The problem at this site is how to cover a largely hydrophobic surface while accommodating the charged side chains and loop backbone around it. The target is a BadM/Rrf2 family transcriptional regulator from the Bacteroidota/Chlorobiota group, and the binder is a 65-residue minibinder that meets it with two helices. All structures and changes in binding described here are computed, and none is measured.

Target sequence: MFSRACEYGLRAVLYLASLNHDGYVSIREIGERLNISVPFLTKIFQKLTQAGLMQSLRGPSGGVMFARSPEEITLFDVIVAIDGPDLFTECVLGLPGCGEATPCPLHDHWKEVRNPIRNLFASTTLADMARRMQEARLRLTA

Starting binder: SRNEILNKLERRVLRKAERLRRVLKRNIRIIMGGEEAERTIRYFEGIFDNFDRKARKVFKELRAQ

Co-folded model of the target and the binder:
């Protein structure tokens, strides 16, 4: 499920990727640019750092930067880092233990929804999206 | 009754799919934009429509048992 945290996290990392900046960017700057509260962004970036997608530095010259090249980070990596993998593993009926081993009657049909969604986000990198944004004037704040 | 339970489950399934459809469309517009976004949304609308049909068929068959 795409939480509000995930939506804002995607916008934040796409903004960072579009800067083509090799260094730390303050969370305050990101929040001002995107109109997102600093405490909310801080929690998001803590998750991204724990997942190894971002790294952080404290202090007046600190902030966040990519720990891996944006060419190697997919939108799927960001979604899983923020919301976890449950979007792609949970049963549509909410049955305990439902999965490949103990499928419910809708399991295969629900996979036909989830798999194309996963494939879209797993085939798209932050670098691809940053390039498209520079060409197409996409709105990160909409 | 059994049919009341199945009707409730069917509504829950269809509501979950509809919620995901709406959230997905919003995020596609954010990350893509323009004609690419609308083409991608049409592709997923077909996937969700197909799921809705299959889910309704499953529950119809379950109620007939």

The binder's first helix runs from the target's Val92 and Leu93 loop past Phe2 to Phe121. Its second lies along the target helix bearing His109, Val113 and Pro116. Each candidate makes one substitution in the incumbent, the best design so far, and is compared with it.

With arginine in place of Lys16, the binder is predicted to grip about as tightly as the incumbent. Lysine hydrogen-bonds to the backbone of the target's Cys91, whereas arginine bonds to that of Val92 and Leu93. Both lean against Val92, which the binder's Phe51 now also reaches. Either donor seems to suit this loop, and lysine stays.

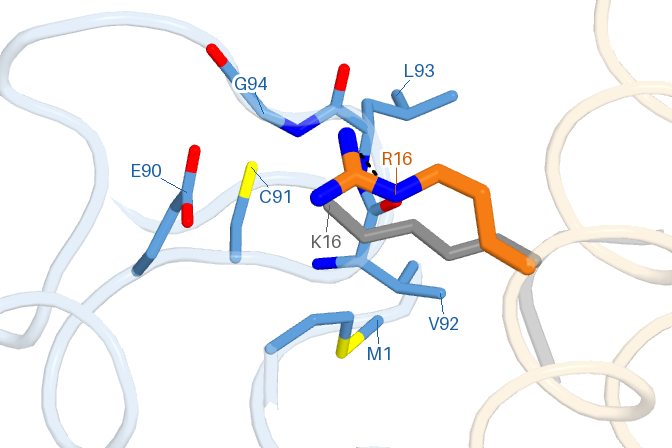
Arginine in place of Lys16 beside the target's Cys91, Val92 and Leu93, with the old side chain gray, the new one orange and target residues blue. Here and below, any dashes link polar atoms that lie close in one sampled model; the text goes by what most predictions agree on, which may be fewer bonds.

The variant with phenylalanine in place of Ile47 is predicted to bind less tightly. The ring meets the same target residues, Val113 and Pro116. Elsewhere, the binder's Arg19 gains the target's Met1 and its Phe48 gains Ile117, but its Leu20 loses Phe2 and its Ile28 loses Leu120. The extra bulk may shift how the helices sit, and isoleucine is retained.

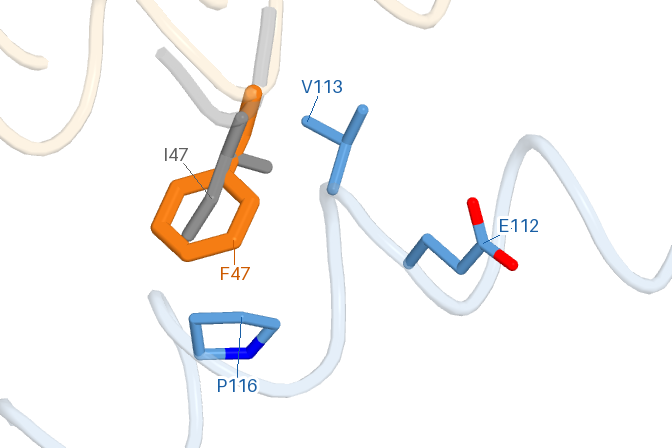
Phenylalanine in place of Ile47, with the target's Glu112, Val113 and Pro116.

Carrying leucine in place of Asn27, the binder is expected to be stronger than the incumbent. Asparagine only grazes the target's Phe2, Glu7 and Leu10, while leucine settles against Phe2, Glu7 and Phe121. An amide is costly to bury without hydrogen-bond partners, so a hydrocarbon of similar size probably suits these aromatic neighbours better. This candidate becomes the incumbent.

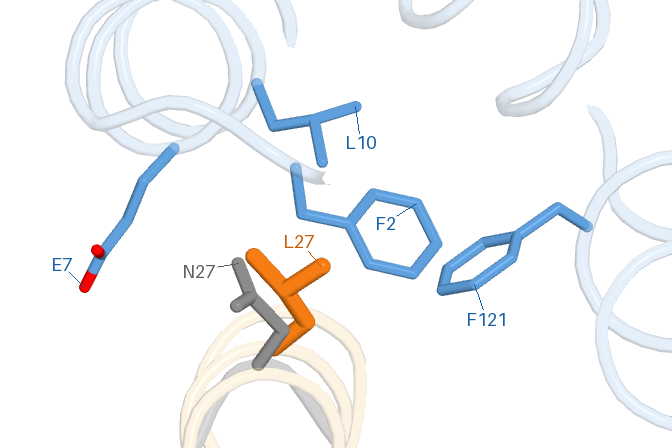
Leucine in place of Asn27, with the target's Phe2, Glu7, Leu10 and Phe121.

With methionine in place of Leu62, the modelled grip is no tighter or looser than before. Neither side chain keeps in contact with the target, so leucine remains.

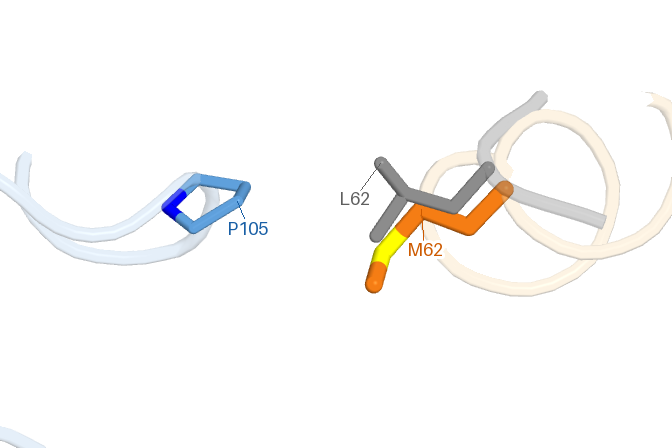
Methionine in place of Leu62, with the target's Pro105.

Once glutamine is put in place of Glu38, the binder is computed to hold about as well as the incumbent. The substitution removes a negative charge at a position that engages the target in neither form, and it is not kept.

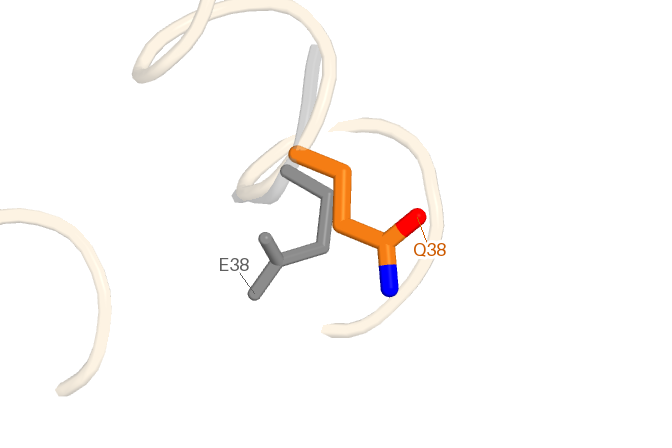
Glutamine in place of Glu38, with no target residue near enough to draw.

The candidate with lysine in place of Tyr43 has about the same predicted affinity as the incumbent. Tyrosine just brushes the target's Pro116, and lysine finds no lasting partner. The ring apparently contributes little to the interface, though it stays.

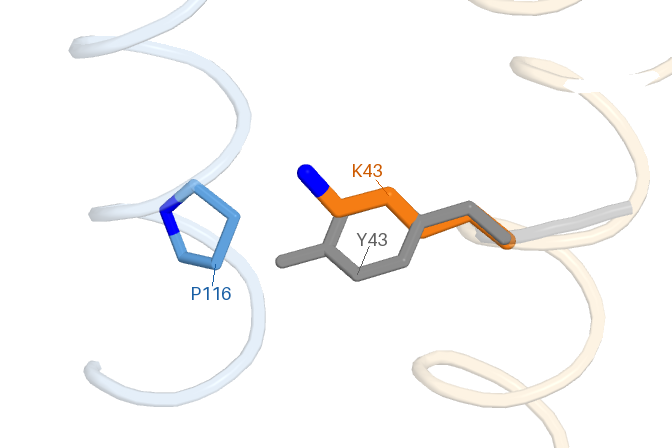
Lysine in place of Tyr43, with the target's Pro116.

Carrying lysine in place of Arg12, the binder is expected to be no stronger or weaker. Arginine's hydrogen bond to the backbone of the target's Leu93 gives way to a glancing contact, while the binder's Lys16 picks up the target's Met1. A bond at the rim competes with water and may be worth little. Arginine is retained.

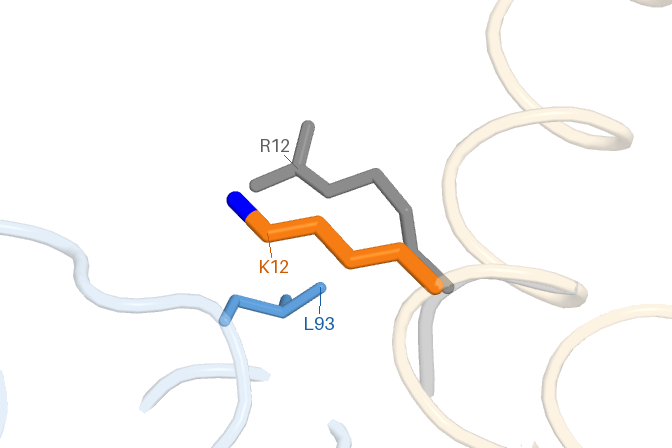
Lysine in place of Arg12, with the target's Leu93.

With valine in place of Ile47, the computed grip is about unchanged. Valine, shorter by a carbon, keeps the target's Val113 but loses Pro116, and the binder's Ile31 parts from the target's Met129. This position seems to tolerate trimming better than enlargement, but isoleucine stays.

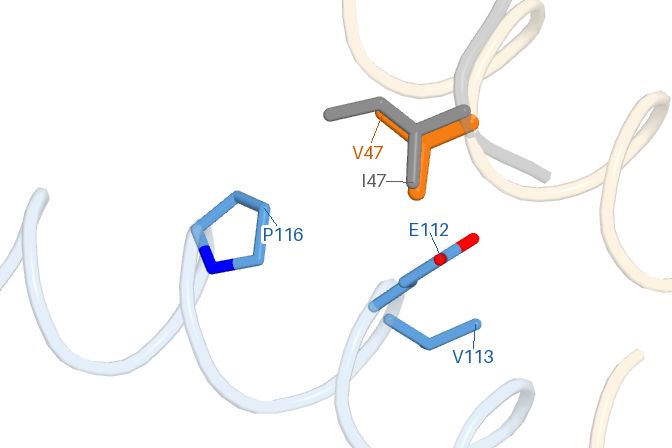
Valine in place of Ile47, with the target's Glu112, Val113 and Pro116.

Once isoleucine is put in place of Val13, the binder is predicted to hold about as tightly as the incumbent. Both residues nestle against the target's Val92, Leu93 and Leu106. The added carbon reaches no new partner, and valine remains.

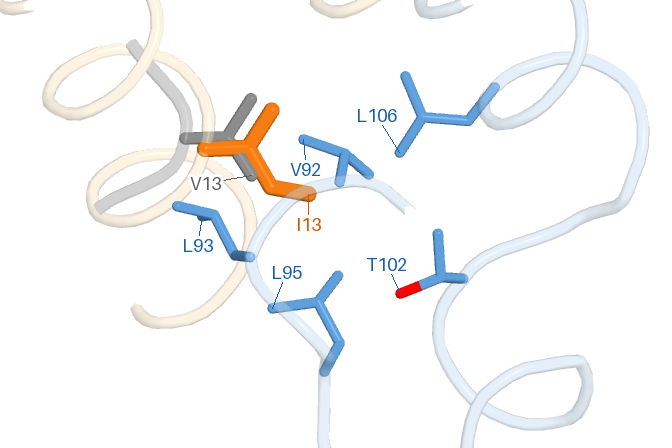
Isoleucine in place of Val13, with the target's Val92, Leu93 and Leu106.

The variant with serine in place of Val23 is predicted to bind more tightly than the incumbent. Valine simply rests against the target's Phe2, whereas serine keeps that contact and adds a hydrogen bond to the Phe2 backbone. Nearby, the binder's Leu20 gains the target's Leu87, its Leu24 gains Phe2, and its Arg26 lies against Glu7. A small hydroxyl side chain probably satisfies the backbone while letting the helix sit more snugly. This candidate takes over as the incumbent.

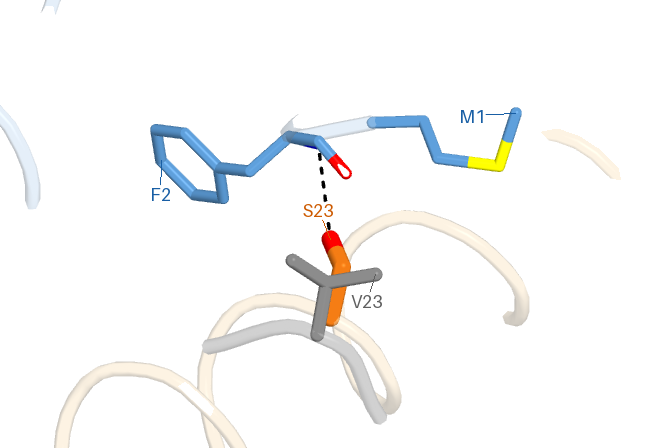
Serine in place of Val23, with the target's Met1 and Phe2.

Carrying methionine in place of Phe51, the binder is expected to be about as strong as before. The flexible chain meets the target's His109, Trp110 and Val113 just as the ring does, suggesting that aromaticity is not essential. The binder's Lys54 loses its salt bridge to the target's Glu112, and contact with the target's Met1 passes from Arg19 to Lys16. Phenylalanine is retained.

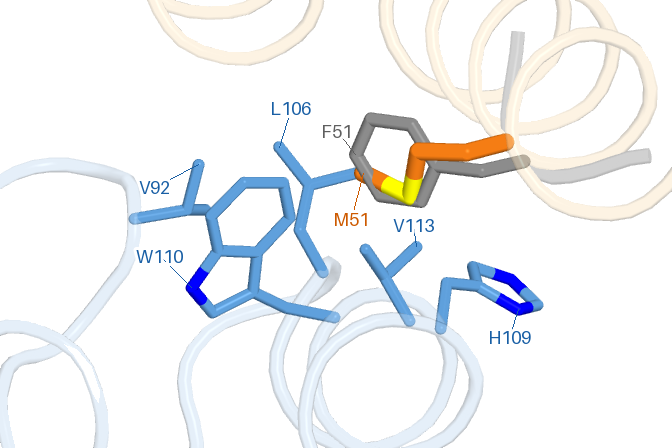
Methionine in place of Phe51, with the target's His109, Trp110 and Val113.

With isoleucine in place of Val58, the modelled grip is much the same. Either branched side chain covers the target's Pro105 and Leu106. The binder's Lys16 gains the target's Met1 without evident benefit, and valine stays.

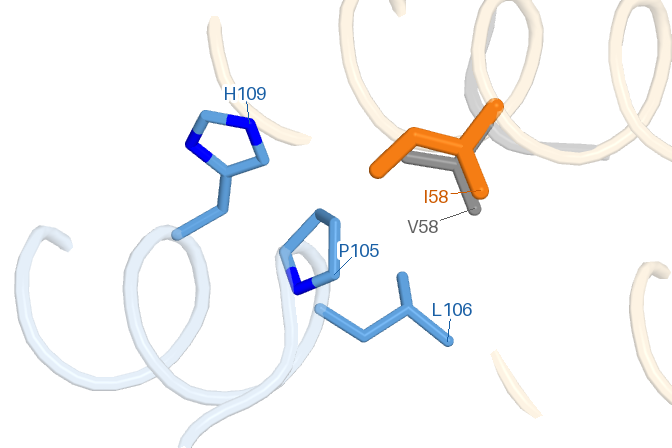
Isoleucine in place of Val58, with the target's Pro105, Leu106 and His109.

Once phenylalanine is put in place of Leu9, the binder is computed to hold about as firmly as the incumbent. Ring and leucine alike lie against the target's Leu93. The larger surface finds nothing further to cover, so leucine remains.

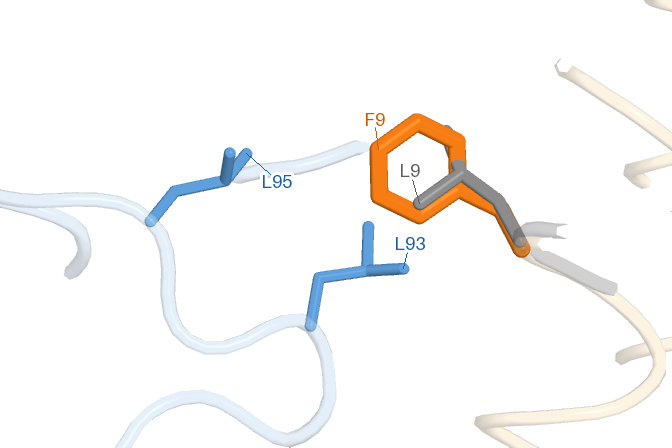
Phenylalanine in place of Leu9, with the target's Leu93 and Leu95.

The candidate with methionine in place of Phe59 is predicted to bind about as tightly as the incumbent. Phenylalanine presses against the target's Leu106, which methionine only skims. The binder's Val58 also covers that leucine, perhaps softening the loss. The substitution is not kept.

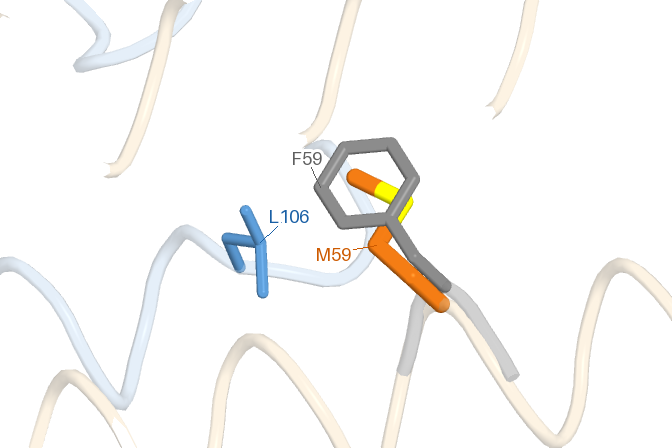
Methionine in place of Phe59, with the target's Leu106.

Carrying phenylalanine in place of Arg12, the binder is expected to be no stronger or weaker. In the present incumbent, arginine makes only a faint contact with the target's Leu93, and the ring makes a fuller one. The contacts do not explain why this brings no gain, and arginine stays.

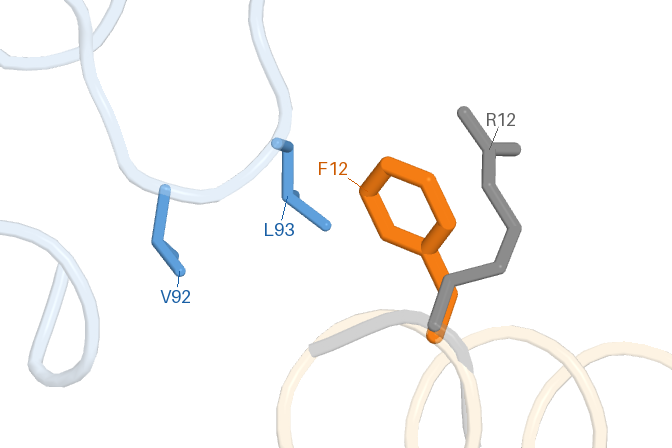
Phenylalanine in place of Arg12, with the target's Val92 and Leu93.

With valine in place of Ile47, now in the incumbent that carries Ser23, the modelled grip is no tighter or looser than before. Valine again holds the target's Val113 and gives up Pro116, and the binder's Ile31 again loses the target's Met129. Those contacts appear dispensable in both backgrounds. Isoleucine is retained.

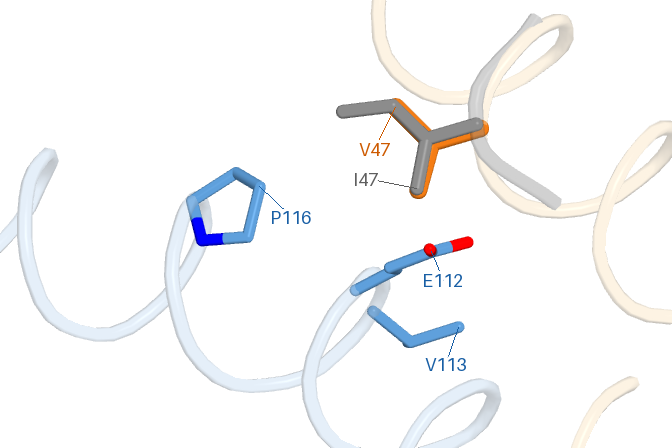
Valine in place of Ile47 in the Ser23 background, with the target's Glu112, Val113 and Pro116.

The best design overall carries leucine in place of Asn27 and serine in place of Val23. It is predicted to bind far better than the starting design, and its interface is modelled with confidence.

Final binder: SRNEILNKLERRVLRKAERLRRSLKRLIRIIMGGEEAERTIRYFEGIFDNFDRKARKVFKELRAQ

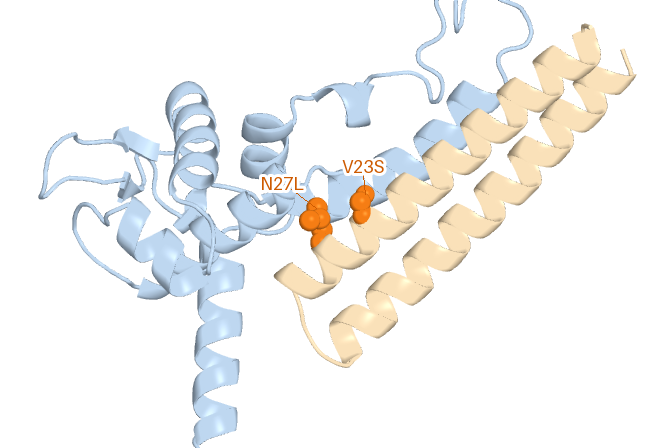
The whole final complex, with the target pale blue, the binder pale orange and the side chains that differ from the start as orange spheres.

The predictions favor a hydrophobic face fitted closely around the target's Phe2 and Phe121. Both gains arise there, from an aliphatic side chain at binder position 27 and a small hydrogen-bonding one at 23. The binder's Leu20, Leu24, Ile28, Ile31 and Phe44 extend that face over the target's Trp110, Ile117, Leu120 and Phe121, and its Arg26 and Glu36 form salt bridges with the target's Glu7 and Arg132. These supporting positions are not varied, so their importance is inferred from structure alone.

Along the binder's second helix, the predictions favor isoleucine or valine at 47 and accept phenylalanine or methionine at 51. Beside the target's Val92 and Leu93 loop, lysine or arginine serves at binder position 16, and modest hydrophobes suffice at 9 and 13. Enlarging binder residues 9, 13 or 58 brings no predicted gain, nor do the substitutions tried at 12, 38, 43, 59 and 62. The choices to avoid, by these predictions, are a bulky ring at 47, a polar amide at 27, and a valine at 23 where serine can bond to the target's backbone.